The target is a helix-turn-helix domain-containing protein from Haloarcula. Its modeled site spans the end of a helix, the acidic loop that follows, neighboring β-strands and the C-terminal tail.

Target sequence: MTEDRDSEGGRPREYDENDVLMALRDLDDGSGVRTGEVAERVGCSTRTALRRLSSLEEDGEVESVKVTERMKLWSVIGE

Starting antibody Fv: VH: QVQLVQSGAEVKKPGSSVKVSCKASGGSSDKYIVSWVRQAPGQGLEWMGSISTFSGTANYAQKFQGRVTITADESTSTAYMELSSLRSEDTAVYYCARERLYMMRHWGQGTLVTVSS VL: DIQMTQSPSSVSASVGDRVTITCRASQGIGLWFNWYQQKPGKAPKLLIYAASNLYSGVPSRFSGSGSGTDFTLTISSLQPEDFATYYCQQTFSSPTFGQGTKVEIK

Predicted structure:
Amino acid sequence: MTEDRDSEGGRPREYDENDVLMALRDLDDGSGVRTGEVAERVGCSTRTALRRLSSLEEDGEVESVKVTERMKLWSVIGE
Amino acid sequence: QVQLVQSGAEVKKPGSSVKVSCKASGGSSDKYIVSWVRQAPGQGLEWMGSISTFSGTANYAQKFQGRVTITADESTSTAYMELSSLRSEDTAVYYCARERLYMMRHWGQGTLVTVSS
Amino acid sequence: DIQMTQSPSSVSASVGDRVTITCRASQGIGLWFNWYQQKPGKAPKLLIYAASNLYSGVPSRFSGSGSGTDFTLTISSLQPEDFATYYCQQTFSSPTFGQGTKVEIK
Repeated sequence: MTEDRDSEGGRPREYDENDVLMALRDLDDGSGVRTGEVAERVGCSTRTALRRLSSLEEDGEVESVKVTERMKLWSVIGE
Repeated sequence: QVQLVQSGAEVKKPGSSVKVSCKASGGSSDKYIVSWVRQAPGQGLEWMGSISTFSGTANYAQKFQGRVTITADESTSTAYMELSSLRSEDTAVYYCARERLYMMRHWGQGTLVTVSS
Repeated sequence: DIQMTQSPSSVSASVGDRVTITCRASQGIGLWFNWYQQKPGKAPKLLIYAASNLYSGVPSRFSGSGSGTDFTLTISSLQPEDFATYYCQQTFSSPTFGQGTKVEIK
């Protein structure tokens, strides 16, 4: 799936879902990745990474699991 | 959909070795963990070890360290578990399970290994 | 290793009964905890992950709760296909399973 932002005039986006997804794929070995680790790789805030990861999860591209009150792990869906 | 098919049942003598295979089909991710879990007759589940298909790194339960070797061949989508120095207490059904995010989501059908003299 | 202790060892119940199974960890494990179901002659199937989340395809009569050391699996209205053995599992460290709880027909 390709986002069509570049075919429309307007402001450059900071980061899109594809950048976050690629970072997650690079970092994830099947055991999952913390939101902060994704943010660091992409070069965005943790809040921005969380928003994008949540959107990808709604779209069925990634999944998450909460393992403590404060820690959530993300993984690309691999069936 | 992911499917795991294991090699057939084996009858072994004490002191020998057994190597069980686990072939995967389906699924879209090339990065997952294969765990091996055994179950003696009438008993519970016992984790033996695992291997990451990405790094090739294997980890073993301390009880089996030195007797178990877990390997994977990505070209054939097959993982292997070899248990050496078999004894009657090793009689069990041996399962492989495909794991992501600490969930054993897909299991093979199990391989009965019987160790008797 | 972290020891997981299930209670009870077995339950005799009728269709429609509420069944509760508990599992205790020998140390705190947060939500690094799953439940599996196993029917005779079959491989285990994942039911609940991270203590309270239903895995895909699992009926809503199953629920899980707990964190830390004490965890509970509840079947709100037992169905014929629910007669099975249930295992808890910790994933905080090298995984270990509880000894199992067999749910059988009265």

Binder residues are marked HC (heavy chain) or LC (light chain), and unmarked residues are the target's. Numbering is sequential along each chain. All structures and binding effects are computed estimates, untested by experiment.

## Mutant 1: HC 105

HC p.Arg105Lys replaces the CDR-H3 arginine that forms a salt bridge with Glu63. Under this mutation, predicted binding is far worse. No reliable pose emerges, so the cause is unclear, but keeping the charge is apparently not enough.

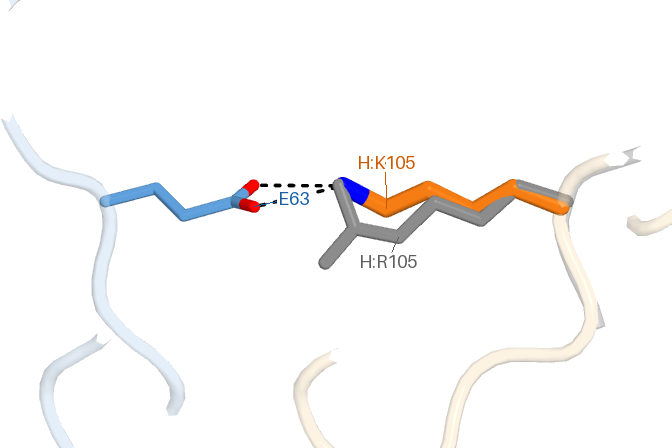
HC p.Arg105Lys near Glu63, with the old side chain gray, the new one orange and target residues blue. Dashes in these pictures mark polar contacts in a single prediction; a bond that most other predictions lack is treated as absent in the text.

## Mutant 2: HC 102 and 105

HC p.Tyr102Ile + HC p.Arg105Lys changes both the tyrosine lying against Ser31 and Leu73 and the arginine paired with Glu63. The predicted effect is roughly neutral. HC Ile102 settles on Val65 and Val67, and HC Lys105 bridges to Glu63. Since lysine alone fares badly, the isoleucine's hydrophobic contacts may compensate.

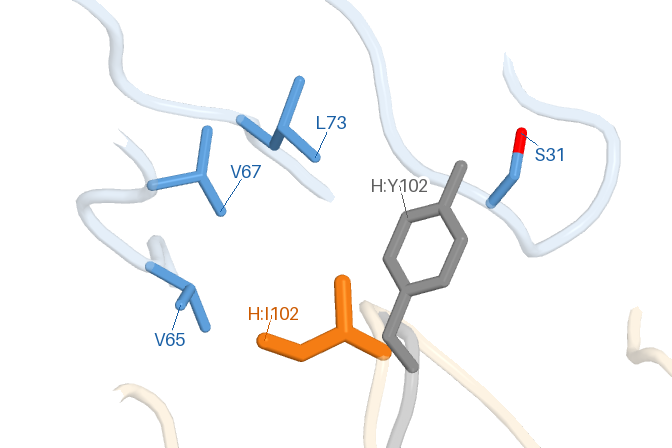
HC p.Tyr102Ile with Ser31, Val65, Val67 and Leu73.

## Mutant 3: HC 29

HC p.Ser29Pro alters a CDR-H1 residue resting on Gly78. This binder is predicted to roughly match the running best. Proline makes no lasting target contact, suggesting that the serine contributes little.

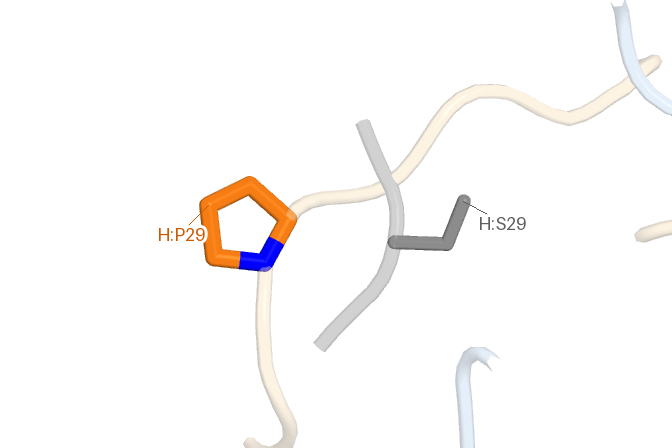
HC p.Ser29Pro, with the old binder overlaid on the new pose and no target residue close enough to draw.

## Mutant 4: HC 102 and LC 31

In HC p.Tyr102Pro + LC p.Leu31Ile, the original tyrosine touches Ser31 and Leu73, while the leucine lies along Lys66, Val67 and Thr68, hydrogen-bonding to Val67 backbone to backbone. Were the binder to take on both, a loss of binding would be expected. Proline keeps only Ser31, and isoleucine only its packing with Val67. The pose shifts and HC Arg100 loses its Asp28 salt bridge. Either mutation could be responsible.

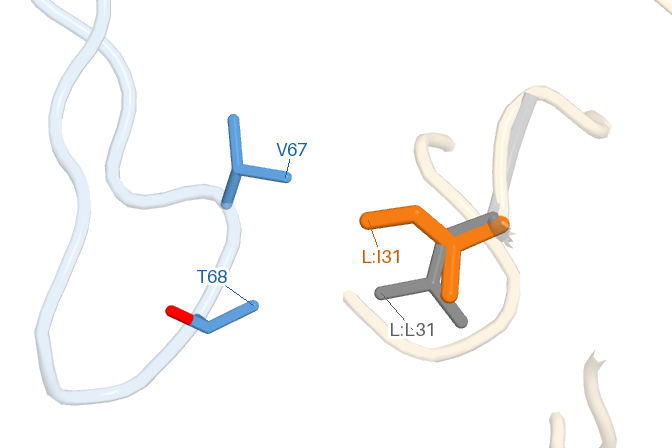
LC p.Leu31Ile with Val67 and Thr68, the old binder overlaid on the new pose.

## Mutant 5: HC 101

HC p.Leu101Ile changes the CDR-H3 leucine that nestles against Glu63, Ser64, Val65, Leu73 and Ser75 and shares a backbone hydrogen bond with Gly30. The mutant is expected to bind less avidly than the running best. The hydrogen bond survives, but Ser64 contact disappears and HC Tyr102 leaves Leu73. Branching nearer the backbone probably fits this surface less well.

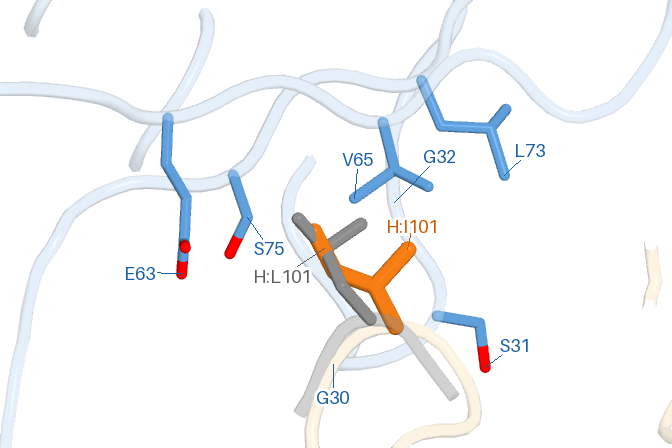
HC p.Leu101Ile with Gly30, Glu63, Val65, Leu73 and Ser75.

## Mutant 6: LC 31

LC p.Leu31Gly removes the side chain lying along Lys66, Val67 and Thr68. Under this mutation, predicted binding is essentially unaffected. Glycine retains the backbone bond to Val67, and LC Trp32 gains contact with Met71. The backbone may matter more here than the side chain.

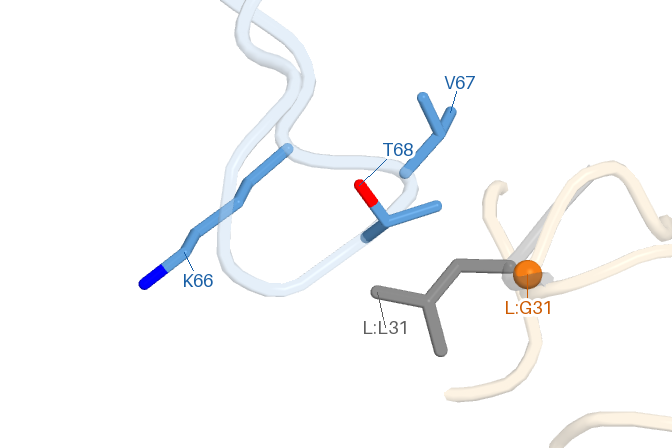
LC p.Leu31Gly with Lys66, Val67 and Thr68.

## Mutant 7: HC 30 and 105

HC p.Asp30Gly + HC p.Arg105Leu replaces an aspartate with no stable target contact and the arginine paired with Glu63. The predicted effect is strongly detrimental. The model finds no dependable pose. Leucine cannot form a salt bridge, a plausible cause, although the mutations are not separated.

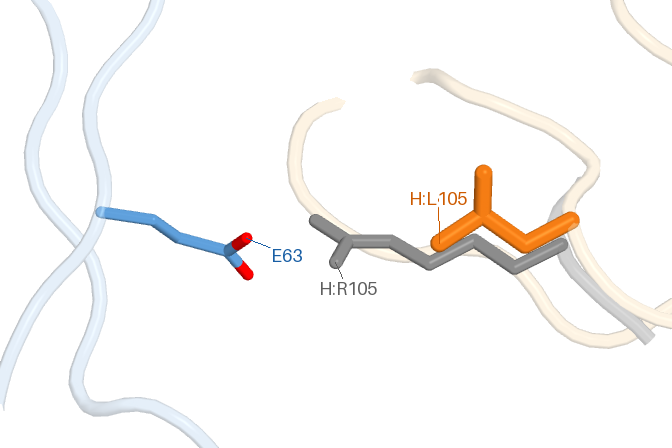
HC p.Arg105Leu with Glu63.

## Mutant 8: HC 31 and 101

HC p.Lys31Tyr + HC p.Leu101Val changes the lysine that touches Asp29 and hydrogen-bonds to the Arg25 backbone, along with the leucine seated on the strands. This binder is predicted to greatly underperform the running best. Its pose is uncertain. Valine branches like isoleucine and is shorter still, so it may fit poorly, but tyrosine could also contribute.

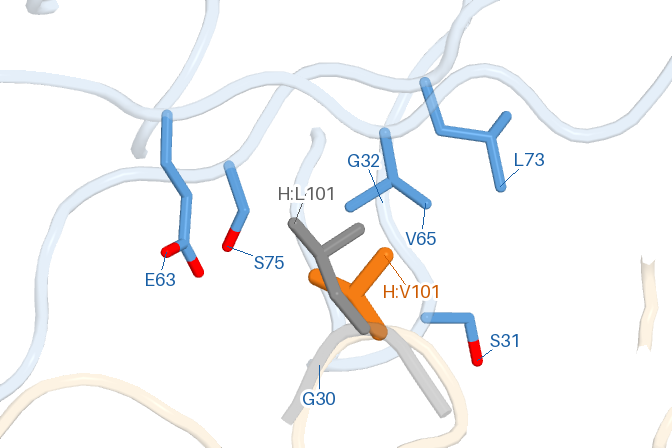
HC p.Leu101Val with Gly30, Glu63, Val65, Leu73 and Ser75.

## Mutant 9: HC 28

HC p.Ser28Gly removes a side chain that only grazes Gly78 and Glu79. Were the binder to take it on, little change in binding would be expected. Glycine has no persistent contact, and there was probably little to lose.

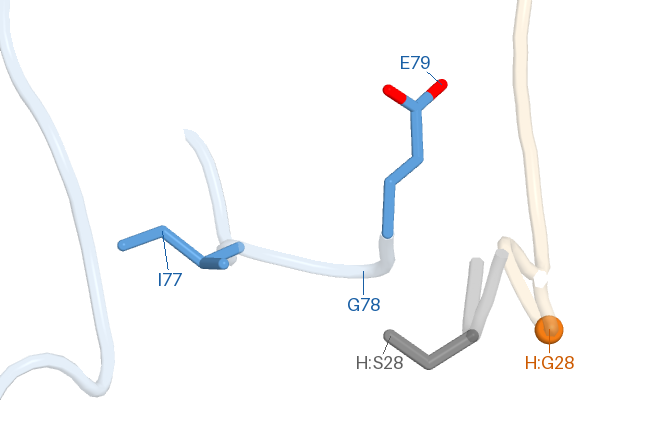
HC p.Ser28Gly with Ile77, Gly78 and Glu79.

## Mutant 10: HC 54

HC p.Phe54Lys replaces a CDR-H2 ring that just brushes Asp29. The mutant is expected to bind far more avidly and becomes the running best. HC Lys54 lies against Asp29 and hydrogen-bonds to the backbones of Arg25, Asp26 and Asp28. A helix's C-terminal end exposes carbonyl oxygens, so an amine likely suits this acidic spot much better than a ring. Elsewhere, HC Lys31 releases Arg25 and HC Arg105 gains a salt bridge with Glu79.

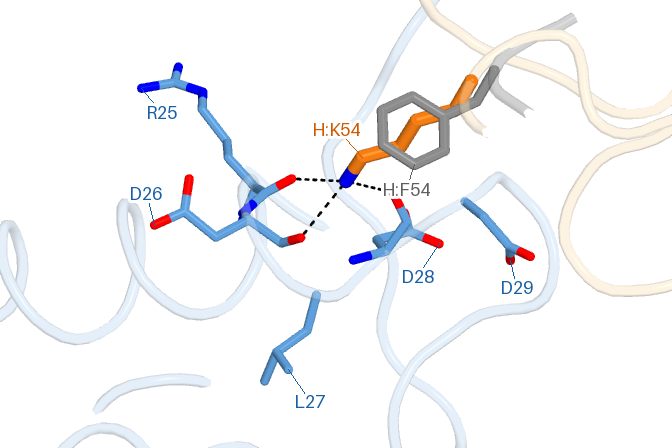
HC p.Phe54Lys with Arg25, Asp26, Leu27, Asp28 and Asp29.

## Mutant 11: HC 100

HC p.Arg100Phe replaces an arginine that pairs with Asp28, touches Gly30 and hydrogen-bonds to Ser75 and the Val76 backbone. Under this mutation, predicted binding is far worse. Phenylalanine merely rests on Gly30 and Gly78. With neither charge nor side-chain donors, it probably leaves the arginine's polar partners unsatisfied.

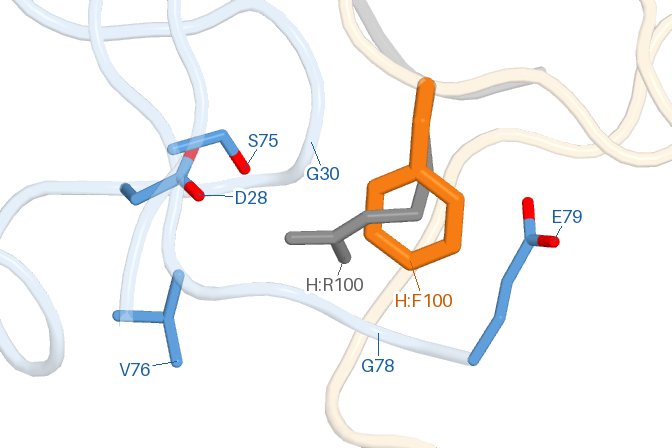
HC p.Arg100Phe with Asp28, Gly30, Ser75, Val76 and Gly78.

## Mutant 12: LC 50

LC p.Ala50Gly trims a CDR-L2 residue in marginal contact with Val65 and Lys66. The predicted effect is about neutral. Glycine skims the same residues, so the methyl group seems dispensable. HC Lys54 loses its Arg25 bond at no evident cost.

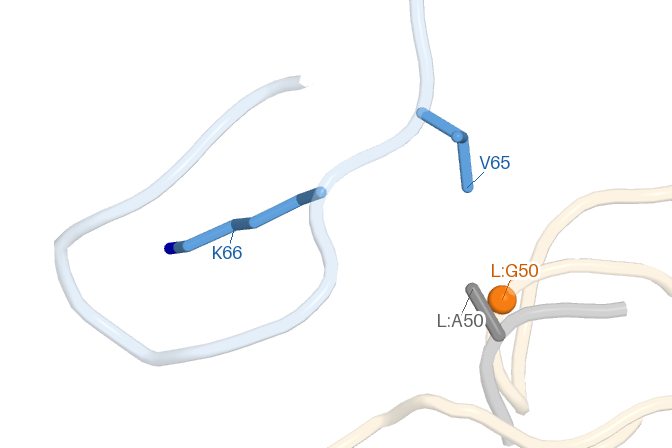
LC p.Ala50Gly with Val65 and Lys66.

## Mutant 13: HC 28 and LC 31

HC p.Ser28Asn + LC p.Leu31Asn changes a serine now hydrogen-bonded to the Gly78 backbone and the leucine along Lys66, Val67 and Thr68. This binder is predicted to underperform the running best. HC Asn28 only brushes the tail, while LC Asn31 keeps its Val67 bond and packing but leaves Lys66 and Thr68. Glycine was tolerated earlier at each position, so lost contacts alone may not explain the decline.

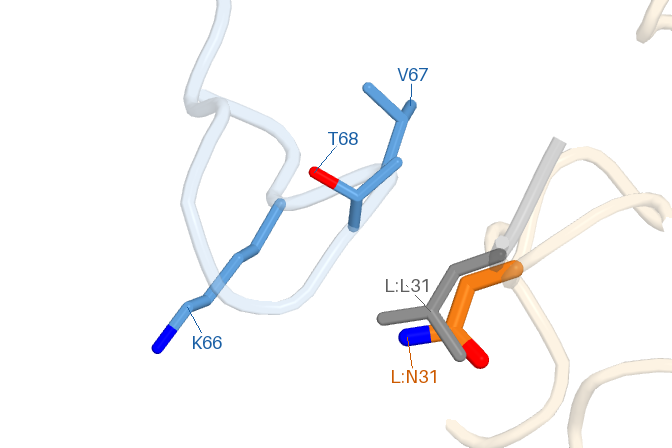
LC p.Leu31Asn with Lys66, Val67 and Thr68.

## Mutant 14: HC 28 and LC 30

HC p.Ser28Thr + LC p.Gly30Asp alters the serine bonded to Gly78 and a glycine that grazes Val67. Were the binder to take on both, an improvement in binding would be expected, and both join HC Lys54 in the running best. HC Thr28 lies against Gly78 and hydrogen-bonds to the Ile77 and Gly78 backbones, LC Asp30 meets Thr68, and HC Arg100 gains a salt bridge with Glu79. A firmer hold on the tail may help, but neither mutation is tested alone.

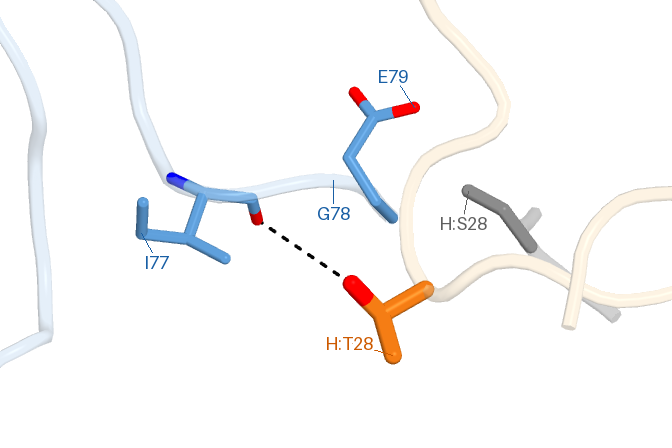
HC p.Ser28Thr with Ile77, Gly78 and Glu79, the old binder overlaid on the new pose.

## Mutant 15: HC 105

HC p.Arg105Ser removes the arginine now bridging Glu63 and Glu79. The mutant is expected to bind less avidly than the running best. Serine, short and uncharged, holds neither, and the bonds from HC Thr28 and HC Arg100 to Ile77, Gly78 or Glu79 disappear too. The arginine probably helps position the tail.

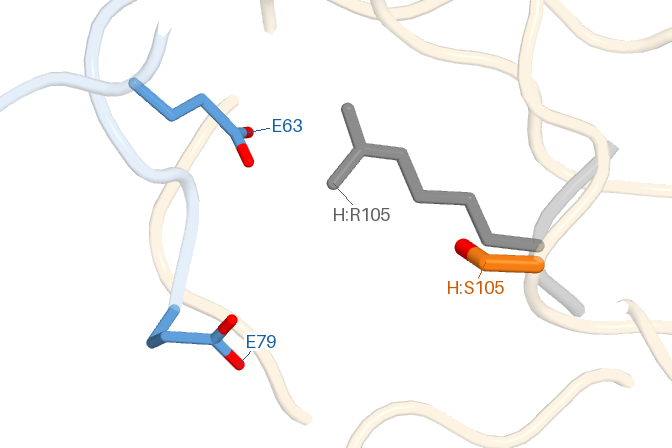
HC p.Arg105Ser with Glu63 and Glu79.

## Mutant 16: HC 31 and 102

HC p.Lys31Tyr + HC p.Tyr102Asn changes the lysine against Asp29 and the tyrosine against Ser31 and Leu73. Under this pair, predicted binding is largely unaffected. HC Tyr31 keeps Asp29, while HC Asn102 makes only faint contact. New bonds from HC Asp30 to Arg25 and HC Ser52 to Asp29 may offset the loss of HC Thr28's bonds to the tail.

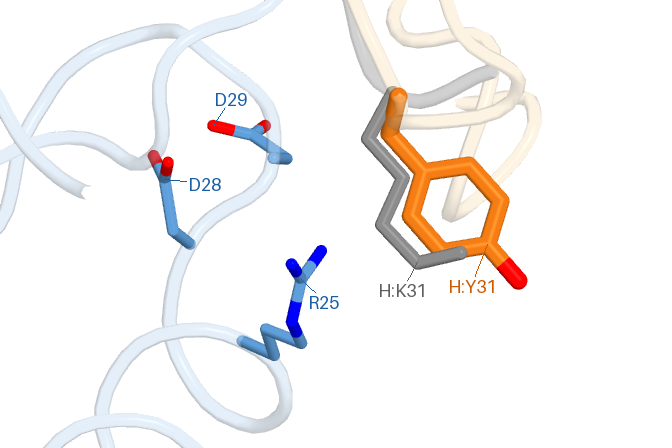
HC p.Lys31Tyr with Arg25, Asp28 and Asp29.

## Mutant 17: HC 101 and LC 31

HC p.Leu101Ser + LC p.Leu31Gly shrinks the HC leucine seated on the strands and the LC leucine beside Lys66 and Val67. The predicted effect is strongly detrimental. HC Ser101 keeps the Gly30 bond but packs only against Val65, and LC Gly31 loses the Val67 backbone bond. That glycine was tolerated alone in the starting design, so the serine's lost hydrophobic packing is the likelier cause.

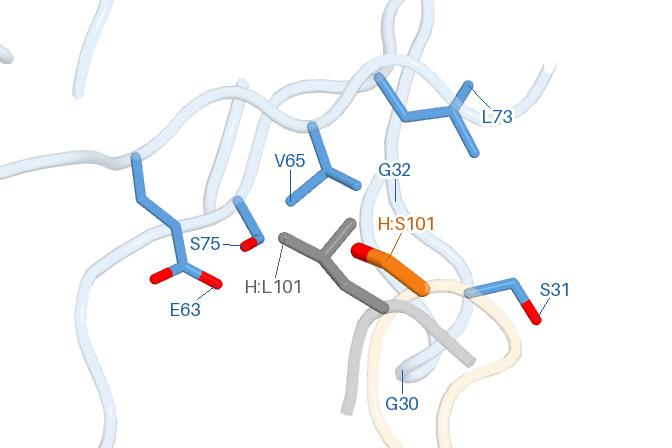
HC p.Leu101Ser with Gly30, Glu63, Val65, Leu73 and Ser75.

## Mutant 18: HC 101

HC p.Leu101Phe enlarges the leucine that contacts Gly30, Glu63, Ser64, Val65, Leu73 and Ser75. This binder is predicted to greatly underperform the running best. The ring keeps those contacts and adds Gly32 and Trp74, yet HC Thr28, HC Arg98 and HC Arg100 lose bonds to Ile77, Gly78 and Glu79, respectively. The extra bulk may disturb the surrounding fit.

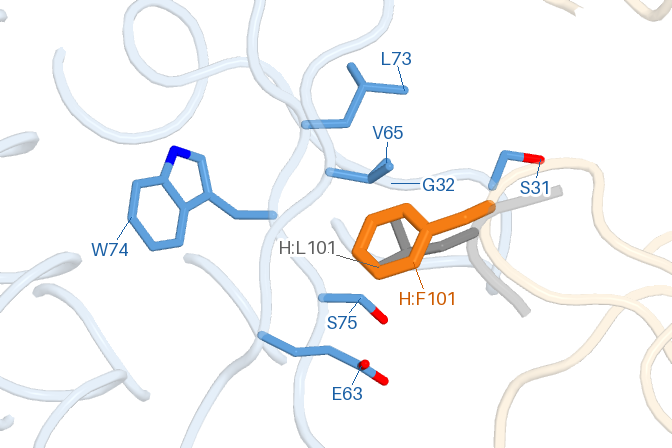
HC p.Leu101Phe with Gly32, Glu63, Val65, Leu73, Trp74 and Ser75.

## Final design and target preferences

The overall best is mutant 14, carrying HC p.Ser28Thr + HC p.Phe54Lys + LC p.Gly30Asp. It is predicted to bind far better than the starting design, with a confidently modeled interface.

Final sequence: VH: QVQLVQSGAEVKKPGSSVKVSCKASGGTSDKYIVSWVRQAPGQGLEWMGSISTKSGTANYAQKFQGRVTITADESTSTAYMELSSLRSEDTAVYYCARERLYMMRHWGQGTLVTVSS VL: DIQMTQSPSSVSASVGDRVTITCRASQGIDLWFNWYQQKPGKAPKLLIYAASNLYSGVPSRFSGSGSGTDFTLTISSLQPEDFATYYCQQTFSSPTFGQGTKVEIK

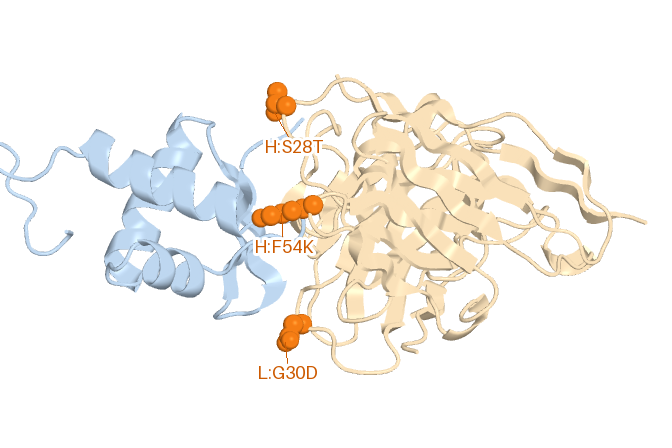
The final complex, with the target pale blue, the binder pale orange and side chains that differ from the start as orange spheres.

The predictions favor positively charged hydrogen-bond donors facing the acidic regions: lysine at HC 54 for the helix end, and arginines at HC 100 and HC 105 for Glu63 and Glu79. On the strands around Val65 and Leu73 they favor leucine at HC 101, where every smaller, β-branched or aromatic replacement tried comes with weaker predicted binding.

At the edges, they favor HC Thr28 on the tail together with LC Asp30 on Thr68, and keeping the backbone bond between LC 31 and Val67. HC 29, HC 31, HC 102 and LC 50 accept some substitutions, depending on context. The models argue against removing the CDR-H3 charges, assuming lysine can stand in for arginine, or adding bulk simply to gain contacts.